The target was a nuclear transport factor 2 family protein from Paenibacillus, possibly a single domain of it.

Target sequence: MIEREQVIEKYFQSWIHKNNSILSQIFDPNIAYTECYGPEYHGLATITKWFDDWNTRGTVLVWTIKQFIHQGSMTAVEWYFKCEYESVLSLYII

Starting nanobody (both chains numbered sequentially): QVQLQESGGGSVQAGGSLRLSCVASGSIGRIKRMDWYRQAPGKQRELVAGISNKGYTTYGDFVKGRFTISRDNAKNTVYLQMDSLKPEDTAVYYCAALVLYSEDDAYRYWGHGTQVTVSS

Modelled complex:
Amino acid sequence: MIEREQVIEKYFQSWIHKNNSILSQIFDPNIAYTECYGPEYHGLATITKWFDDWNTRGTVLVWTIKQFIHQGSMTAVEWYFKCEYESVLSLYII
Amino acid sequence: QVQLQESGGGSVQAGGSLRLSCVASGSIGRIKRMDWYRQAPGKQRELVAGISNKGYTTYGDFVKGRFTISRDNAKNTVYLQMDSLKPEDTAVYYCAALVLYSEDDAYRYWGHGTQVTVSS
């Protein structure tokens, strides 16, 4: 498993285990992180706060890597995802 | 299948302590995390504490250092040590286990709950 794939796997596992201590090994301090529909988080501190806040109200049930597609400095990941969020159980496949 | 058995609930005066236990049995090798939830009458069920199979812990905001989750892997048991109890902690406390059945399939099992009553 090549180095960038190992970083992505660590990231997925951090959510499975709610492990915020490993995020500094995953993200550059000046990272720009964009969610699908708009929010951008700038910097490791901001991502860590978001991670912690989300994980007090939700749980990632499954996050499985299906494949990696690399092109130069870019990597795309195909994955399967399920979670629960807040007191109401919502199951989504993305 | 996973079965969960809670114990250790009861009545205590404010400021007191209780220790809850949850024993898991059955197909326990695929448990990814175990959590404690609570539900008071008329309120939604809320996370109290959780621990992953790697030992990472999470606590609800209201805990504020008063509760500690721990695990004894040899006994397949998760504990919730509850200190400095307040009347607001009165609720039914449920153990839950997240089980991974396959690469894409996970399910959450629930215990029957144990009553915690804190009187002023």
């Amino acid at each position: 498993m090549i180095e960038r794939e190992q970083v992505i796997e660590k990231y997925f596992q951090s959510w499975i285990h709610k492990n915020n201590s490993i995020l500094s090994q995953i993200f550059d301090p000046n990272i720009a992180y964009t969610e699908c529909y708009g929010p951008e988080y700038h910097g490791l501190a901001t991502i860590t706060k978001w991670f912690d806040d989300w994980n007090t109200r939700g749980t990632v049930l499954v996050w499985t890597i299906k494949q990696f597609i690399h092109q130069g400095s870019m990597t795309a990941v195909e994955w399967y995802f399920k979670c629960e969020y807040e007191s109401v159980l919502s199951l989504y496949i993305i | 299948q996973v079965q969960l058995q809670e114990s250790g609930g009861g009545s205590v005066q404010a400021g007191g302590s209780l220790r809850l236990s949850c024993v898991a049995s059955g197909s326990i090798g695929r448990i990814k995390r175990m959590d404690w939830y609570r539900q008071a009458p008329g309120k939604q069920r809320e996370l109290v504490a959780g621990i992953s199979n790697k030992g990472y812990t999470t606590y609800g905001d209201f805990v504020k250092g008063r509760f500690t989750i721990s695990r004894d892997n040899a006994k397949n048991t998760v504990y919730l040590q509850m200190d400095s109890l307040k009347p607001e902690d009165t609720a039914v406390y449920y153990c839950a286990a997240l089980v991974l059945y396959s690469e894409d399939d996970a399910y959450r099992y629930w215990g029957h709950g144990t009553q915690v009553t804190v009187s002023s």

Every structure and outcome described here was predicted by computation, and none was measured.

Trial 1 scored Y to E at position 107, in CDR3. Verdict: a predicted gain. Neither side chain held a steady contact with the target. Elsewhere, the binder's D61 came near the target's D53, a pairing of like charges, so the contacts did not explain the improvement. The design with E107 became the incumbent.

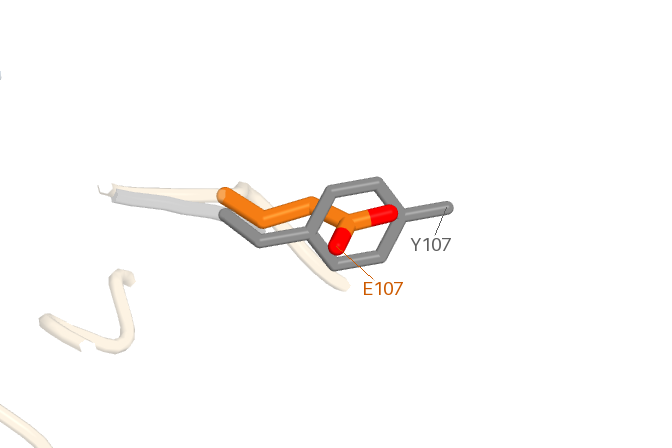
Y to E at position 107, with the old side chain gray and the new one orange; target residues, blue in these close-ups, are too distant to appear here. These views use one predicted model apiece and draw its polar contacts as dashes; the description keeps to bonds found in a majority of the models.

In trial 2, the modelled interface after K to T at position 54 was far less stable. This CDR2 lysine had packed against the target's H17, and with threonine no reliable binding pose emerged. A short, branched side chain probably could not cover the histidine as lysine's long carbon chain had. K54 stayed.

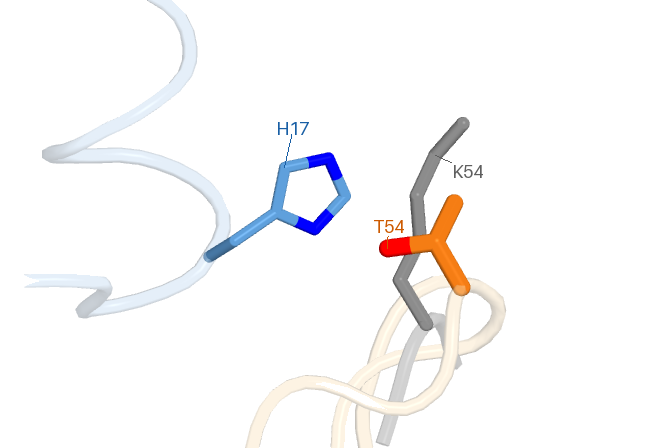
K to T at position 54, with the target's H17.

Trial 3, a quick pass on A to M at position 106, seemed to hurt predicted binding badly. The backbone of this CDR3 alanine had hydrogen-bonded to the target's K82, whereas the variant could not be placed with confidence. With the loop lying so close to a target strand, there may have been no room for methionine. A106 was kept.

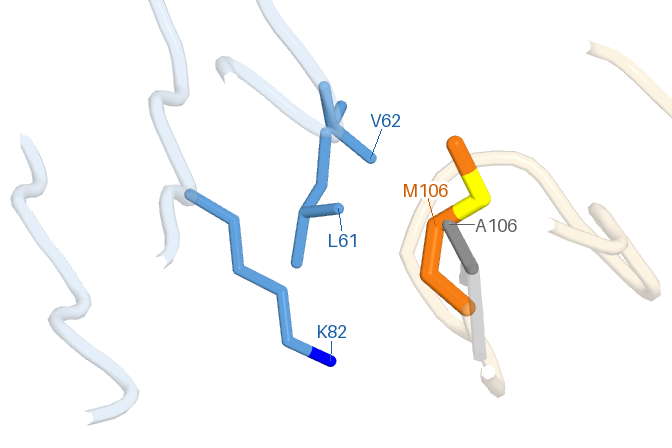
A to M at position 106, with the target's L61, V62 and K82.

Trial 4 scored T to A at position 58, in CDR2. Verdict: a predicted loss. Alanine still rested against the target's K18, as threonine had, and the binder's Y37 gained a hydrogen bond to the target's T59. The smaller side chain perhaps offered less surface, but the contacts gave no clear cause. The incumbent stood.

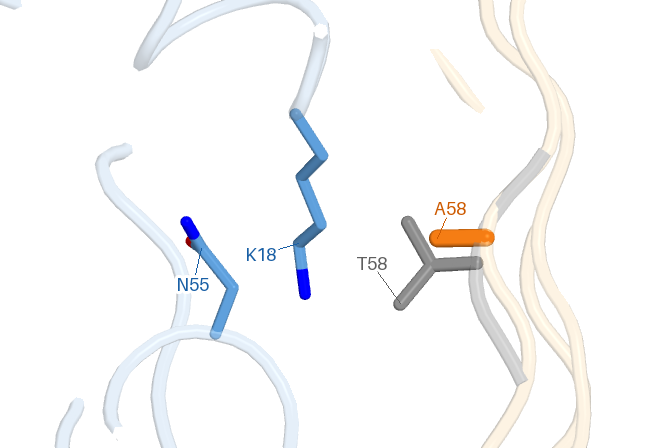
T to A at position 58, with the target's K18 and N55.

In trial 5, the predicted interface after Y to W at position 59 was less stable. Either ring at this CDR2 position only grazed the target's T56. New hydrogen bonds ran from the binder's R33 to the backbone of target H17 and from its Y37 to target T59, leaving the decline unexplained. Y59 stayed.

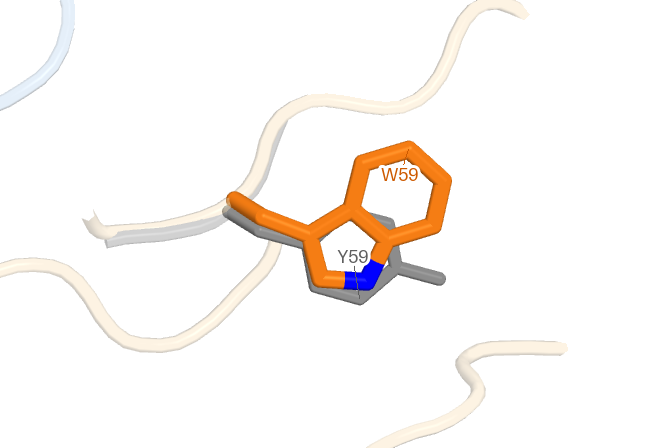
Y to W at position 59, with no target residue near enough to draw.

Trial 6, a quick pass on Y to G at position 56, appeared to weaken modelled binding severely. The CDR2 tyrosine had lain against the target's H17 and N19 and hydrogen-bonded to N19. Glycine offered neither a ring nor a hydroxyl, which probably explained why no dependable pose remained. The change was dropped.

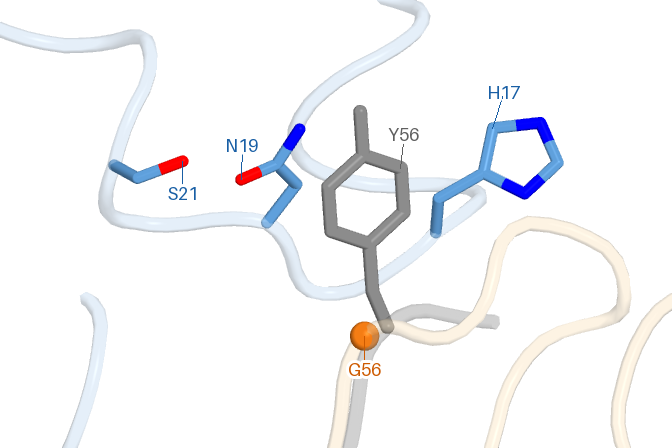
Y to G at position 56, with the target's H17, N19 and S21.

Trial 7 scored K to N at position 54. Verdict: a predicted loss. Asparagine only brushed the target's H17, and the binder's Y56 lost its hydrogen bond to target N19. New contacts from the binder's R33, Y37 and Q44 did not compensate. As with threonine, the likely shortcoming was reach, and K54 remained.

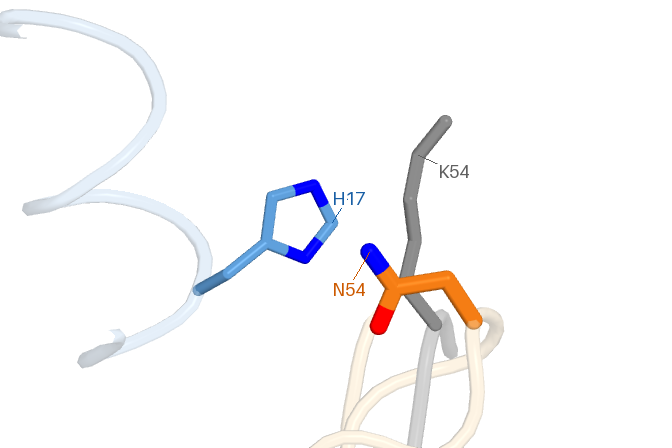
K to N at position 54, with the target's H17.

In trial 8, the computed interface after Y to D at position 56 was much less stable, with no trustworthy pose. Aspartate could accept hydrogen bonds, but it was presumably too short and too polar to replace a ring spanning the target's H17 and N19. The incumbent kept Y56.

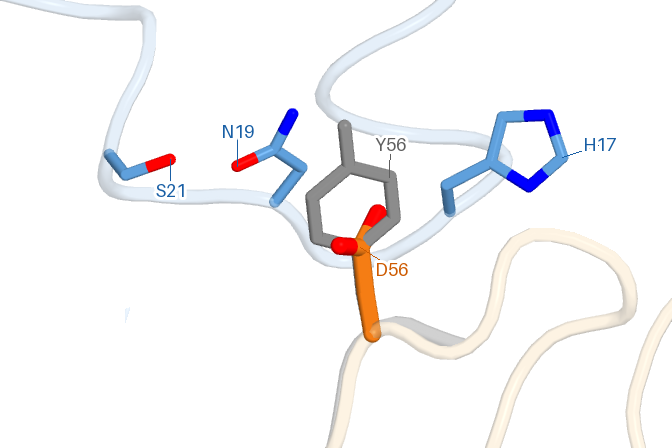
Y to D at position 56, laid onto the earlier design's pose, with the target's H17, N19 and S21.

Trial 9, a quick pass on Y to L at position 56 together with D to F at position 105, seemed to hurt predicted binding greatly. No convincing pose was found. Leucine could not supply tyrosine's hydrogen bond to the target's N19, while phenylalanine added bulk where the CDR3 aspartate had skimmed the target's V62. Either could have been responsible, and neither was kept.

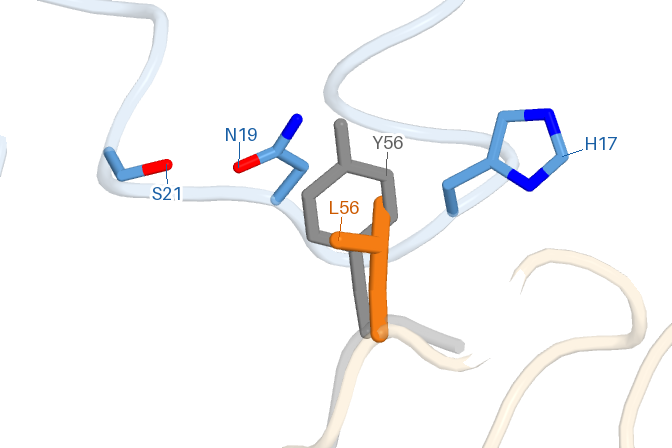
Y to L at position 56, with the target's H17, N19 and S21.

Trial 10 scored D to Y at position 104, in CDR3. Verdict: predicted to be about neutral. Aspartate had hydrogen-bonded to the target's T64, formed a salt bridge with its K66 and packed against its Y80. Tyrosine kept only Y80 as a partner, adding a backbone hydrogen bond to it. The binder's E103 also lost its bridge to target K66, while its D105 gained one to target K82. These exchanges apparently balanced, and the incumbent stood.

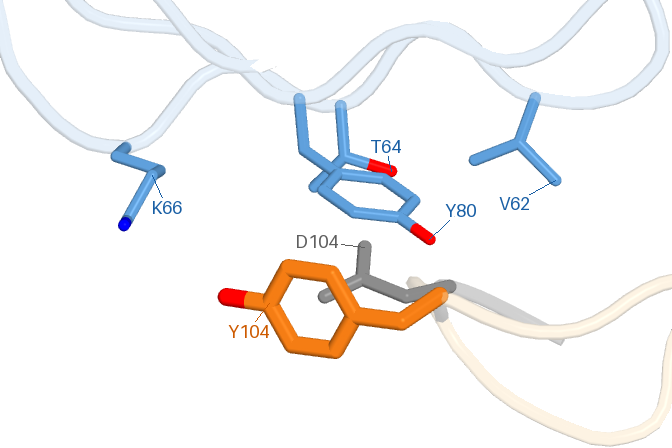
D to Y at position 104, with the target's V62, T64, K66 and Y80.

In trial 11, the modelled interface after K to M at position 32 was more stable. The CDR1 lysine had made no lasting contact, whereas methionine lightly touched the target's I16 and H17. The binder's T58 no longer packed against target K18. An uncharged, greasy side chain may have suited the spot beside I16, although so light a contact was thin evidence. M32 joined E107 in the new incumbent.

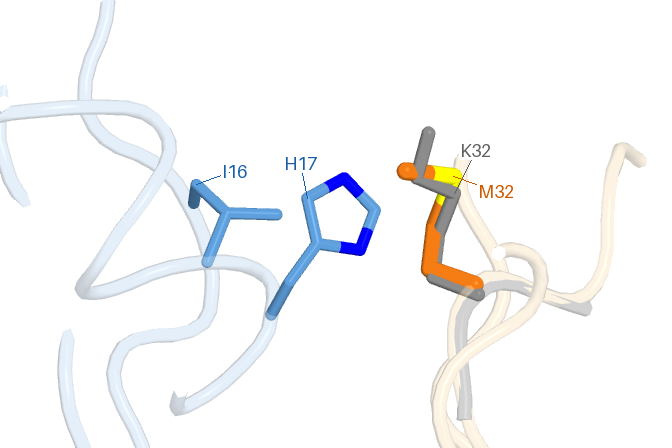
K to M at position 32, with the target's I16 and H17.

Trial 12, a quick pass on E to T at position 103, left predicted binding about the same. The CDR3 glutamate had packed against the target's T64, bonded to it through the backbone and formed a salt bridge with the target's K66. Threonine made only glancing contact with both, suggesting that these interactions added little overall, perhaps because water competed for them. E103 stayed.

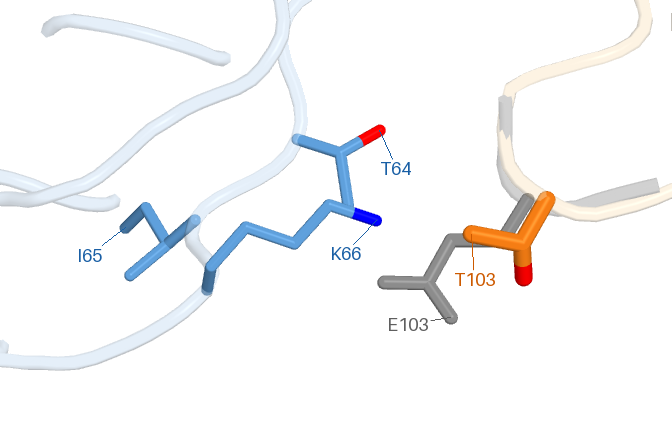
E to T at position 103, with the target's T64, I65 and K66.

Trial 13 scored D to L at position 104. Verdict: a predicted loss. Leucine still packed against the target's Y80 but gave up the links to its T64 and K66, and the binder's E103 lost its salt bridge too. Tyrosine had shed the same interactions without a net cost, so their loss alone did not explain the result. D104 was retained.

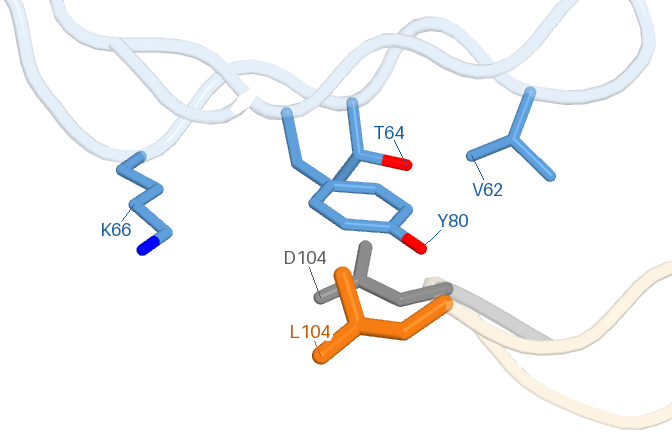
D to L at position 104, with the target's V62, T64, K66 and Y80.

In trial 14, the predicted interface after S to N at position 52 was far less stable. The CDR2 serine had both packed against and hydrogen-bonded to the target's H17, and asparagine yielded no reliable pose. Its amide may have been unable to reproduce the geometry of serine's close-set hydroxyl. The incumbent stood.

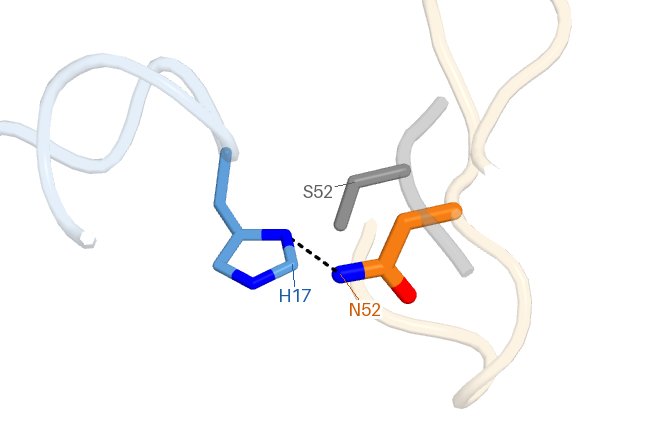
S to N at position 52, with the target's H17.

Trial 15, a quick pass on R to K at position 33, appeared very damaging to computed binding. The CDR1 arginine had packed against the target's K18 despite their like charges. Lysine preserved the charge, yet the variant could not be confidently positioned, which pointed to arginine's flat guanidinium group or its reach as the useful feature. R33 stayed.

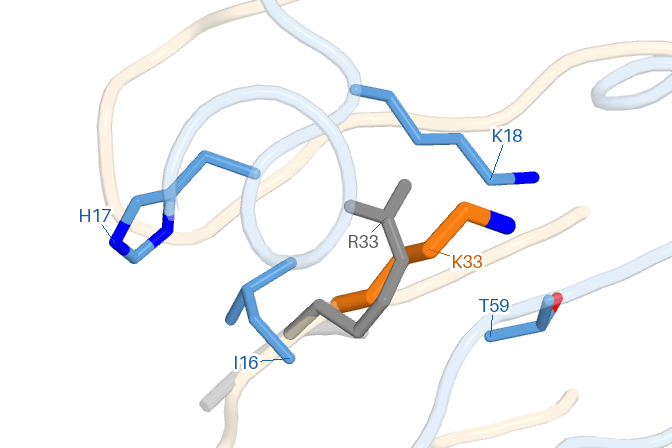
R to K at position 33, with the target's I16, H17, K18 and T59.

Trial 16 scored L to N at position 98 together with L to R at position 100, both in CDR3. Verdict: a predicted gain. Asparagine kept leucine's packing against the target's L61 and added a hydrogen bond to its T59, while position 100 had no steady contact before or after. The binder's R33 gained a hydrogen bond to the backbone of target H17, and its E107 gained a salt bridge with target K82. Its R108 lost a hydrogen bond to target T59 and a salt bridge with target E84. A small amide plausibly suited this partly polar strand, but neither change was tested alone. Both entered the incumbent.

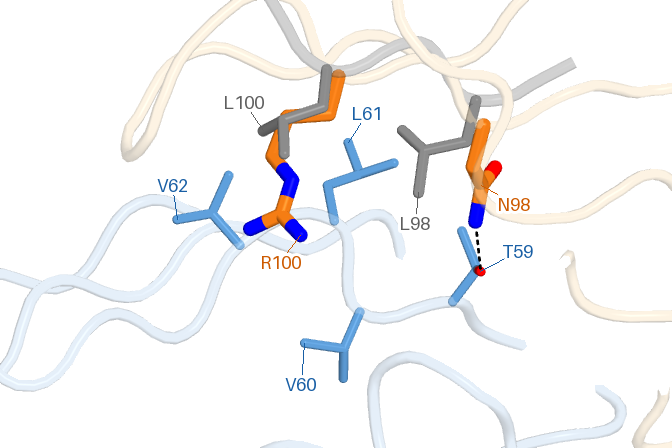
L to N at position 98 and L to R at position 100, with the target's T59, V60, L61 and V62.

In trial 17, the modelled interface after R to P at position 33 was much less stable, and no credible pose remained. Proline could not reproduce arginine's packing against the target's K18 or its hydrogen bond to the backbone of target H17, and it may also have distorted CDR1. R33 was kept.

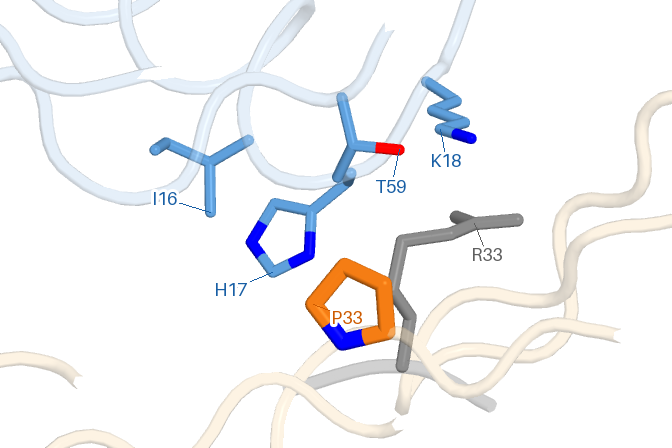
R to P at position 33, with the target's I16, H17, K18 and T59.

Trial 18, a quick pass on S to R at position 52 together with Y to V at position 56, seemed to hurt predicted binding. Arginine packed against the target's H17 without serine's hydrogen bond, valine made no steady contact, and the binder's K54 came off H17. A pose survived, unlike with earlier replacements at these positions, perhaps helped by new hydrogen bonds from the binder's L47 backbone to target T56 and from its W110 to target E84. The two changes could not be judged separately, and both were dropped.

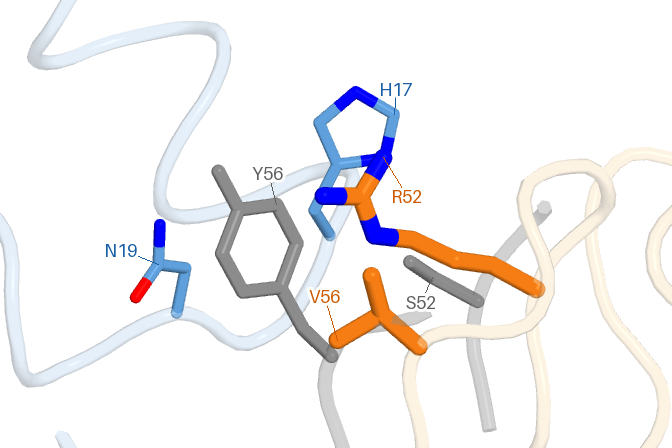
S to R at position 52 and Y to V at position 56, with the target's H17 and N19.

Trial 19 scored D to V at position 104. Verdict: predicted to be roughly neutral. Valine packed against the target's Y80, while the links to its T64 and K66 disappeared, as did the salt bridge from the binder's E103. Leucine had shown the same pattern and fared worse, a difference the contacts did not explain. The incumbent stood.

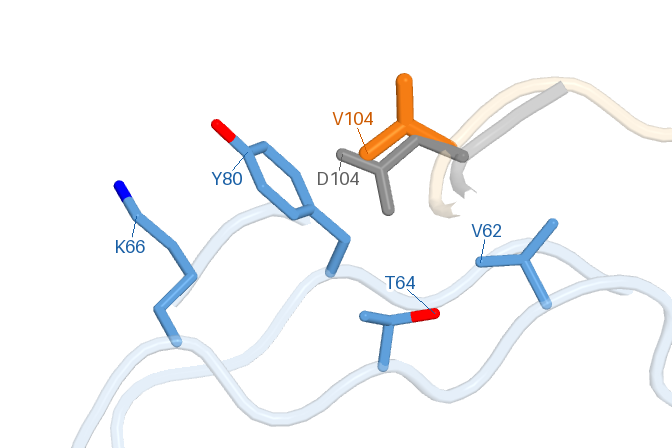
D to V at position 104, with the target's V62, T64, K66 and Y80.

The best design overall came from trial 16 and carried K to M at position 32, L to N at position 98, L to R at position 100 and Y to E at position 107. Its predicted binding was far better than that of the starting nanobody, and its interface was modelled with confidence.

Final sequence: QVQLQESGGGSVQAGGSLRLSCVASGSIGRIMRMDWYRQAPGKQRELVAGISNKGYTTYGDFVKGRFTISRDNAKNTVYLQMDSLKPEDTAVYYCAANVRYSEDDAERYWGHGTQVTVSS

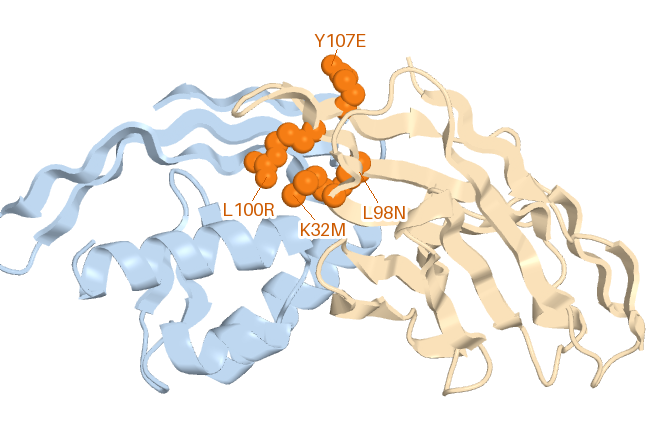
The whole final complex, with the target pale blue, the binder pale orange and the side chains that differ from the start as orange spheres.

The predictions favored a close grip on the target's H17, K18 and N19. On the binder, that meant arginine at 33, a small hydroxyl at 52, a long side chain at 54 and a tyrosine ring with its hydroxyl at 56, along with an untested hydrogen bond from N53 to target H17. Every trial that replaced R33, S52, K54 or Y56 fared worse, even the conservative swap to lysine. Nearby, methionine was preferred to lysine at binder position 32, threonine to alanine at 58, and tyrosine to tryptophan at 59.

Along the target's strands, the predictions favored a small residue at binder position 106, against target L61 and K82, and glutamate at 107, which eventually paired with K82. The binder's N98 and R108 covered target T59 and L61, with N98 supported only in combination with R100. Binder positions 103 and 104 were more forgiving: their salt bridges to target K66 could be lost at little predicted cost, although leucine at 104 was disfavored. The main things to avoid were bulk at 106 and any loss of the packing and hydrogen bonds around the target's H17, which extra contacts elsewhere did not make up for.